Q: What chemical problem does this site pose to a binder?

A: The target is a DUF4240 domain-containing protein from Ohtaekwangia, possibly just one domain of it. The site spans helices and loops, mixing tyrosine, methionine and leucine with amides and acids. A binder has to cover the greasy parts while giving any polar group it buries a partner to replace water. Every structure and outcome here is a computed prediction of that interface, with no laboratory measurement behind it.

Q: The target is: MNVLKDLKENVFKVLEDQMALEDFERWLYSSEELQSLMNESVVLEAYTVNYNQRDAKYQLKKAIFKYFGEDEFLLWKVKSNLRDLIANGGNRDRVLNDFYCIGYDGYTFLCYIGYYIYRIEDTEYCGNNLEALLIELKRDCEILLEEIEKQEFENPGFRLNDYRPSDKLEFNPLEVTKKWWNFWR

The starting design, a 63-residue minibinder, is: SLLEELERKAREAYFSSLTPAEVERAAEESAKKYIDPDEKGAELKIKLIMKAFMEKAEEWRNR

Structure prediction before any mutation:
Amino acid sequence: MNVLKDLKENVFKVLEDQMALEDFERWLYSSEELQSLMNESVVLEAYTVNYNQRDAKYQLKKAIFKYFGEDEFLLWKVKSNLRDLIANGGNRDRVLNDFYCIGYDGYTFLCYIGYYIYRIEDTEYCGNNLEALLIELKRDCEILLEEIEKQEFENPGFRLNDYRPSDKLEFNPLEVTKKWWNFWR
Amino acid sequence: SLLEELERKAREAYFSSLTPAEVERAAEESAKKYIDPDEKGAELKIKLIMKAFMEKAEEWRNR
Repeated sequence: MNVLKDLKENVFKVLEDQMALEDFERWLYSSEELQSLMNESVVLEAYTVNYNQRDAKYQLKKAIFKYFGEDEFLLWKVKSNLRDLIANGGNRDRVLNDFYCIGYDGYTFLCYIGYYIYRIEDTEYCGNNLEALLIELKRDCEILLEEIEKQEFENPGFRLNDYRPSDKLEFNPLEVTKKWWNFWR
Repeated sequence: SLLEELERKAREAYFSSLTPAEVERAAEESAKKYIDPDEKGAELKIKLIMKAFMEKAEEWRNR
């Protein structure tokens, strides 16, 4: 497993409050493999952040996103949130609202997942079968996640631009992520 | 970037014919520019940055 991939994922987890900043700092100080890669700019930047400051999370994002794109983070975030909804995690309302907001910002295919927040509210108010609705939500999330993962398999450079599950225009590959690694060489 | 600056300083140290002790002192000064000595983990971070500086200096020596 590539420890640089682990660094990226752990930063994403910190930004989404899935990993405490203190646990991330501890991981940095204990990872001999990552420390052996201090010649990589992204690694050096991660170690220079002052994790004792109030704005450390912001500084970490600013330092790391020079090397990883917002579109890469968005893709990771959407997949992580879909998995959380499928597992019926503890933050359904927050996650659904986030899908609604992301969909409103231009990723309209995510709105139908986000709209479940209103459908759930209506079901509770009108006394309809909530259990059936949650099963439907889980299935919709599973279908979307499977499609995203299929697209990533077929095109490692896949990103969530104007993707829509039922209306996707032909999407073809080409932005390999190693493009930004080559700046280090 | 920070790494590019470290590489430049390592190259300057080598071409200025610094002794090993002087290269180490330059590495420490460079690291302390970016690491607050009072922050948690400062000693480790300074050591790691110095190591990266010294490795780059060695790479330039071998060219």

How do they meet?

A: In the model, L2 and L3 of the binder's first helix lie against the target's L44. A binder loop carrying I35, E39 and K40 reaches the target's T48, N50, Y29 and N52. The binder's third helix sets L44, K45, L48, I49 and A52 against a surface that includes the target's Y29, Q35, M38 and Y47. Mutations always refer to the binder, and each variant is compared with the parent, the best design so far.

Q: What does K51R do to the binder's affinity?

A: It raises the predicted affinity. K51, on the third helix, has no lasting contact with the target, whereas R51 hydrogen bonds to the backbone of the target's Q35. Arginine keeps the charge but offers longer reach and more donors, which probably lets it find that carbonyl. This variant becomes the parent.

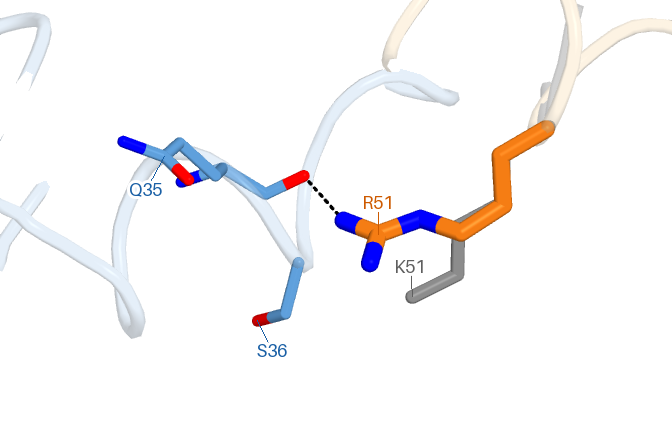
K51R near the target's Q35 and S36, with the old side chain gray, the new one orange and target residues blue. Throughout, dashed lines are the polar contacts of just the one model drawn; some don't hold up in repeat predictions, and the text doesn't count them.

Q: Following L3Y/K40T, how does the binder compare with the parent?

A: It is predicted to bind comparably. Y3 keeps the leucine's packing on the target's S41 and L44 and also reaches N39. In the loop, T40 preserves the bond from its backbone to the target's Y29 and adds hydrogen bonds to N52. The extra contacts bring no net benefit, though the two mutations could be offsetting each other. The parent stays.

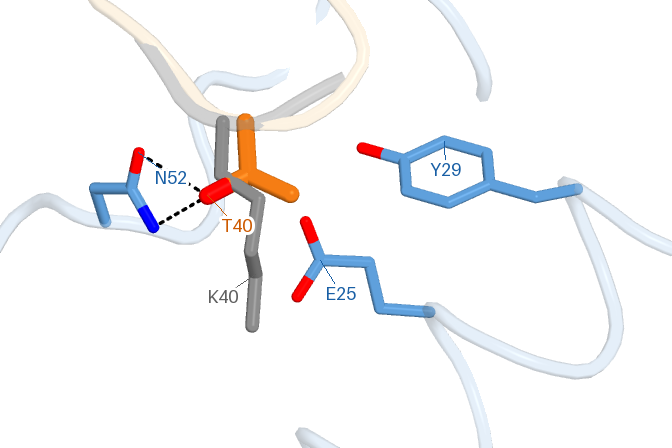
K40T with the target's E25, Y29 and N52.

Q: Would the L48N variant lose grip on the target?

A: Yes, its predicted grip loosens greatly, and no reliable bound arrangement emerges. L48 sits on the third helix against the target's Q35, M38 and Y47. Asparagine is shorter and polar, so it probably covers the methionine and the ring poorly while being costly to pull out of water. Leucine stays.

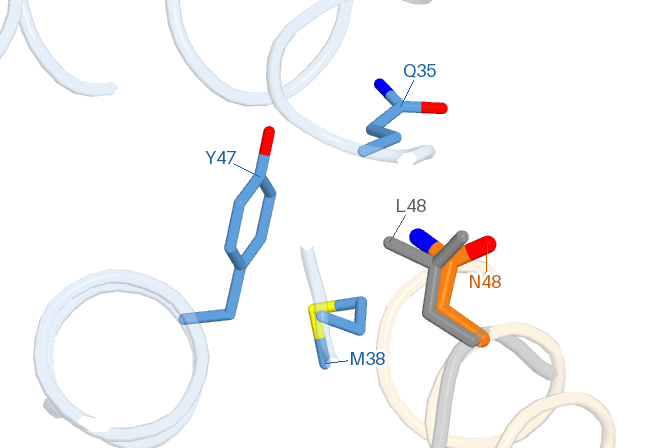
L48N overlaid on the parent's pose, with the target's Q35, M38 and Y47.

Q: Does L44Y/I49A reduce binding?

A: Yes, predicted binding falls sharply, leaving the binder's placement uncertain. In the parent, the binder's L44 rests on the target's Y29, while I49 only grazes the target's M38, L44 and T48. Tyrosine may crowd the first spot, and alanine may leave a hollow at the second. Either could be responsible, and both are dropped.

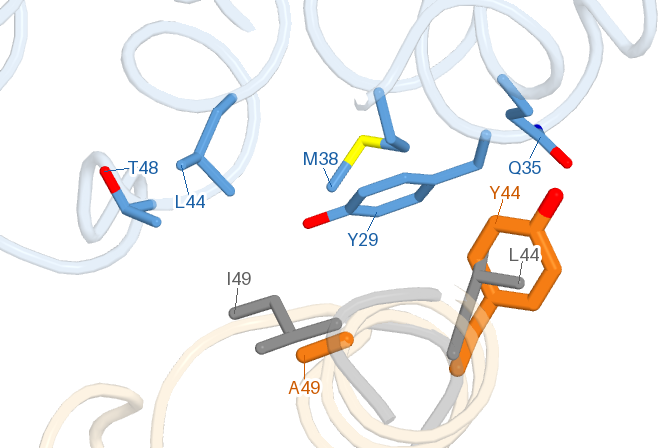
L44Y/I49A overlaid on the parent's pose, with the target's Y29, Q35, M38, L44 and T48.

Q: Does the L3K variant hold onto the target as well as the parent?

A: No, it is predicted to hold on less well. L3 packs against the target's S41 and L44, but K3 finds no stable contact, and the binder shifts. Its Y34 now meets the target's L44 and T48, and its L48 trades the target's M38 for Y29. The binder's K40 loses its backbone bond to Y29, and its K45 comes off Y47. Since tyrosine was tolerated at position 3 alongside K40T, this spot seems to prefer an uncharged side chain that can pack. L3 is kept.

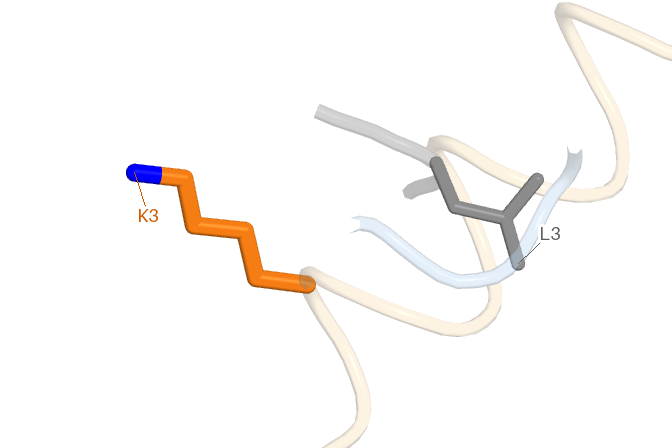
L3K with the old binder overlaid on the new pose, and no target residue near enough to draw.

Q: What does K45Q do to affinity?

A: It lowers the predicted affinity steeply, with no dependable pose. K45, on the third helix, lies along the target's Y29 and Y47 and hydrogen bonds to the backbone of the target's V49. Lysine suits this because its carbon chain can rest on rings while its charged tip meets a carbonyl. Glutamine, shorter and neutral, probably cannot do both. The parent is unchanged.

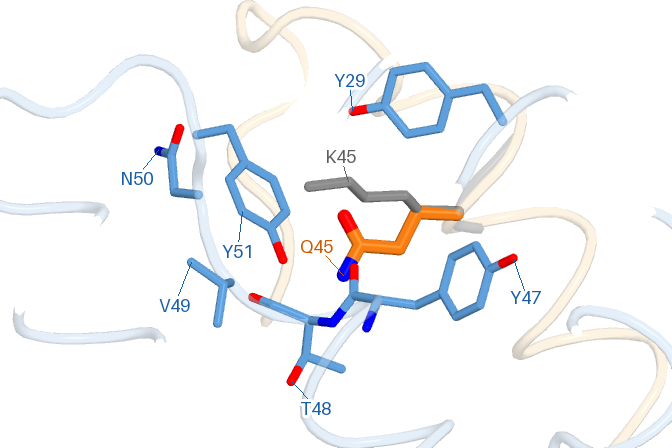
K45Q overlaid on the parent's pose, with target residues including Y29, Y47 and V49.

Q: How does G41Y/I49Q compare with the parent?

A: It is predicted to bind far worse, and the binder has no convincing placement. G41, in the loop, only brushes the target's Y29, and I49 lightly touches the target's M38, L44 and T48. Replacing glycine with a large ring could cause a clash or distort the loop, while glutamine brings an amide into mostly greasy surroundings. Their effects cannot be separated, and neither is kept.

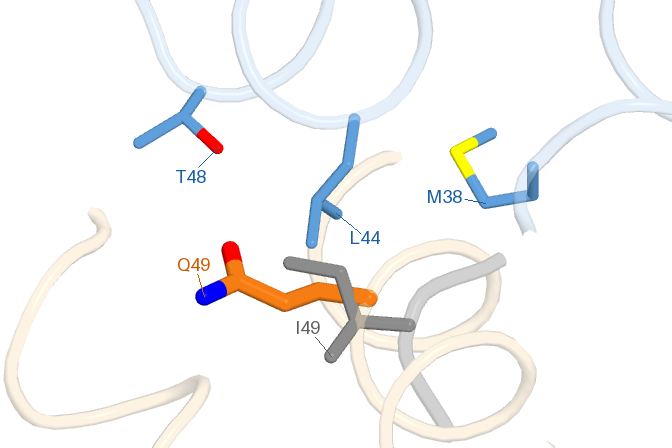
I49Q with the target's M38, L44 and T48.

Q: Would S1D/E39K lose grip?

A: Yes, the modelled grip is much weaker, without a trustworthy pose. S1, at the start of the chain, just skims the target's S41, and E39 in the loop packs on the target's N50. One mutation adds a negative charge and the other reverses one, but these modest contacts do not explain so large a loss. The pair is discarded.

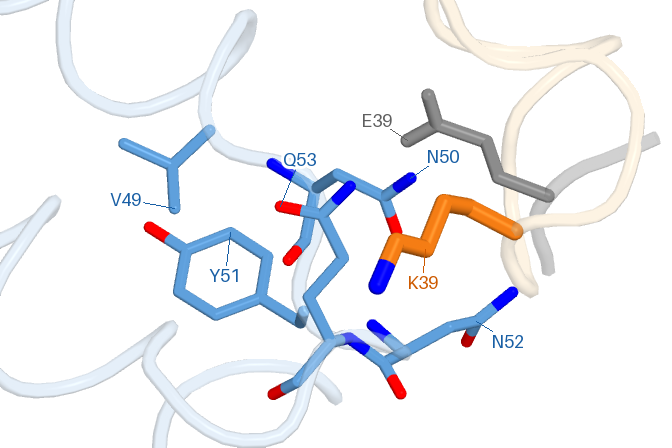
E39K overlaid on the parent's pose, with the target's V49, N50, Y51, N52 and Q53.

Q: Does D38N/L44V reduce binding?

A: Yes, by a wide margin in the prediction. The binder's loop position 38 has no persistent target contact as either residue. V44 loses the leucine's packing on the target's Y29, and the bond from the binder's K40 backbone to that tyrosine disappears too. Valine may be too short to reach the ring, though D38N could also unsettle the loop. The parent stands.

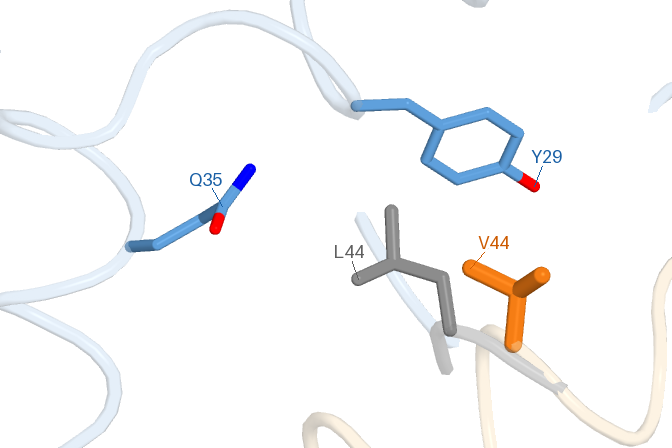
L44V with the target's Y29 and Q35.

Q: Does L48E hold on as well as the parent?

A: No, its predicted hold is far poorer, and no clear pose forms. A carboxylate replaces the leucine that covers the target's Q35, M38 and Y47. None of these offers a positive charge to compensate for burying an acid, so the likely problem resembles that with asparagine. L48 remains.

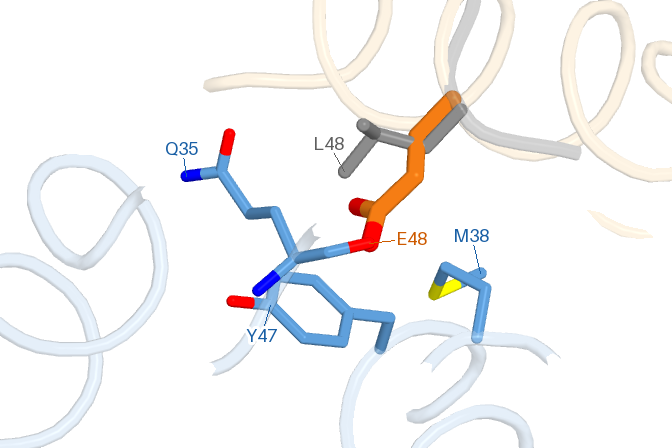
L48E overlaid on the parent's pose, with the target's Q35, M38 and Y47.

Q: What does K45E do to affinity?

A: Predicted affinity drops heavily, and the binder's position is unresolved. Glutamate has less carbon chain to lay on the target's Y29 and Y47, and it cannot donate lysine's hydrogen bond to the V49 backbone. Together with K45Q, this suggests a need for both length and a positively charged donor. Lysine stays.

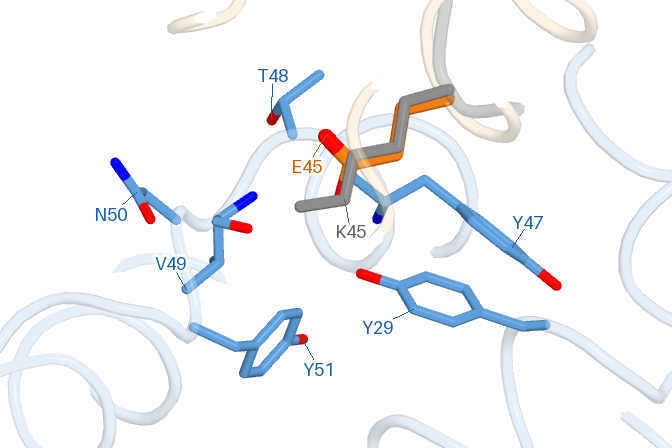
K45E overlaid on the parent's pose, with target residues including Y29, Y47 and V49.

Q: Following I35E/K40D, how does binding compare?

A: It is predicted to be much worse, with no well-defined complex. In the parent's loop, I35 packs on the target's T48 and the K40 backbone bonds to the target's Y29. Glutamate removes a hydrophobic contact, and aspartate would put an acid near the target's E25. Both are plausible causes, and neither mutation goes forward.

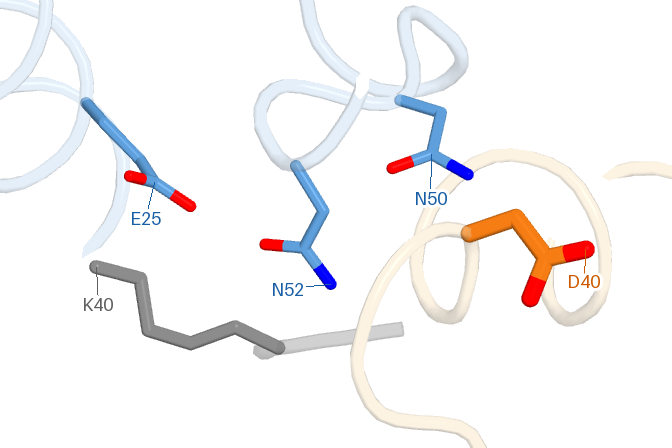
K40D overlaid on the parent's pose, with the target's E25, N50 and N52.

Q: Would K40R lose grip?

A: No, its predicted grip tightens. K40 contacts the target only through its backbone bond to Y29. R40 keeps that bond, adds one from its backbone to N52, packs against E25 and N52, and forms a salt bridge with E25. The broad guanidinium group apparently reaches an acid that lysine leaves unpaired. The parent now carries K40R/K51R.

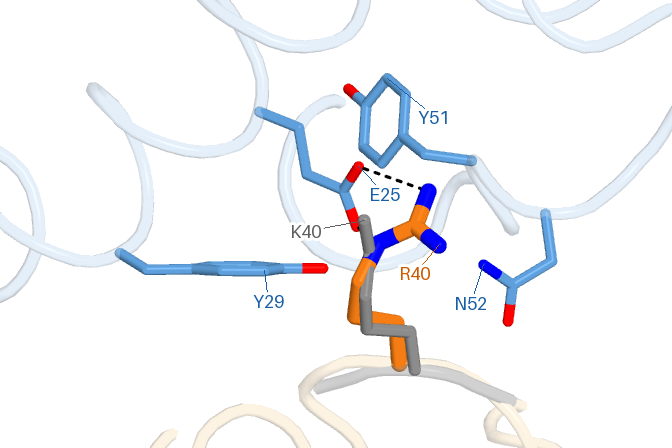
K40R with the target's E25, Y29, Y51 and N52.

Q: Does L48K reduce binding?

A: Yes, modelled binding falls a long way, and no credible pose is found. Lysine has a carbon chain, but it lacks leucine's branched shape and brings a charge to the target's Q35, M38 and Y47. With an amide, an acid and a base all faring badly, the patch appears to need nonpolar packing. Leucine is retained.

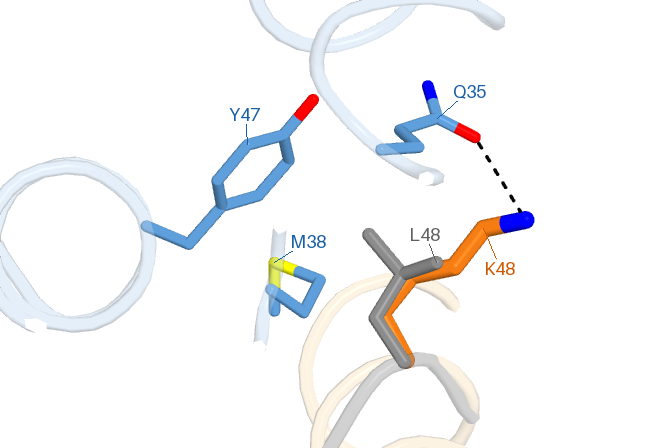
L48K with the target's Q35, M38 and Y47.

Q: On the K40R/K51R parent, does L48E hold on as well as leucine?

A: No, it is again predicted to hold far less well, with no settled placement. The parent's salt bridge to the target's E25 does not seem to make up for putting an acid where leucine meets Q35, M38 and Y47. The parent is kept.

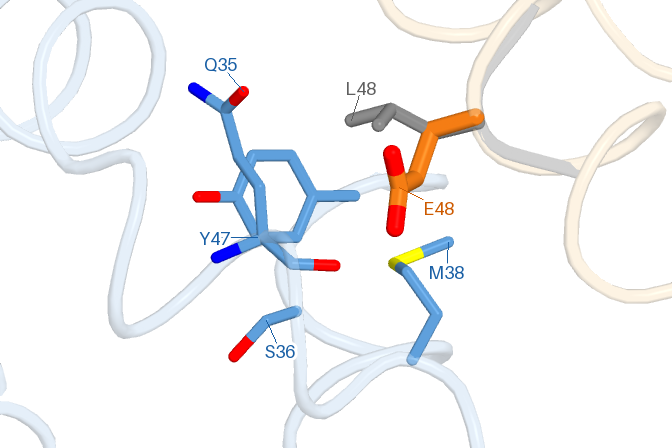
L48E overlaid on the parent's pose, with the target's Q35, S36, M38 and Y47.

Q: What does I49V/A52V do to affinity?

A: It raises the predicted affinity. The binder's V49 grazes the target's M38, L44 and T48 much as isoleucine does, while V52 packs on M38, which alanine scarcely reaches. Elsewhere, the binder's L6 gains packing on the target's L44, its K45 hydrogen bonds to Y29, and its E55 hydrogen bonds to N39. Trimming one side chain and enlarging another may seat the helix more snugly, but neither can be credited alone. Both are carried forward.

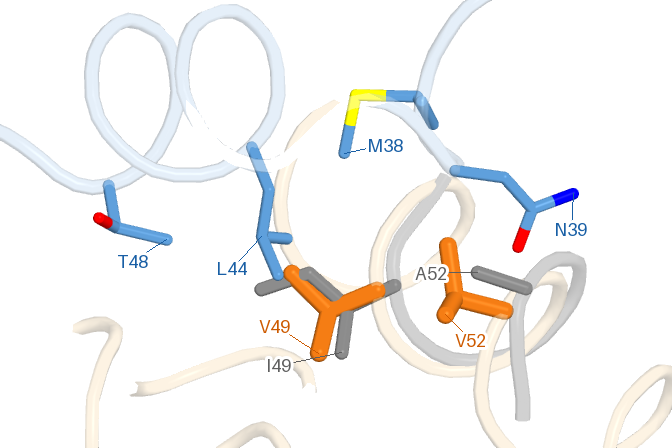
I49V/A52V with the target's M38, N39, L44 and T48.

Q: Which design is best overall?

A: The K40R/I49V/K51R/A52V variant, which has a confidently modelled interface and is predicted to bind far better than the start.

Its sequence is: SLLEELERKAREAYFSSLTPAEVERAAEESAKKYIDPDERGAELKIKLVMRVFMEKAEEWRNR

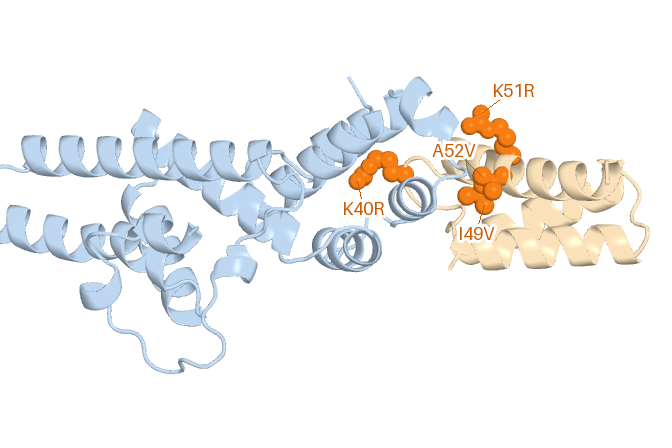
The whole final complex, with the target pale blue, the binder pale orange and side chains that differ from the start as orange spheres.

Q: What does this target want from a binder?

A: The predictions favor a nonpolar center bordered by long, positive side chains. The clearest preferences are for binder L48 against the target's Q35, M38 and Y47, and for binder K45 lying along Y29 and Y47 and bonding to the V49 backbone. Arginine is favored at binder position 40, to pair with the target's E25, and at 51, to reach the Q35 backbone. Valines at binder positions 49 and 52 work as a pair beside the target's M38, and position 3 suits an uncharged side chain that packs on the target's L44.

The predictions argue against polar or charged residues at binder position 48, glutamine or glutamate at 45, and lysine at 3. They also suggest keeping the binder's L44 on the target's Y29 and leaving its loop residues I35, D38, E39 and G41 alone, though that evidence comes only from paired mutations.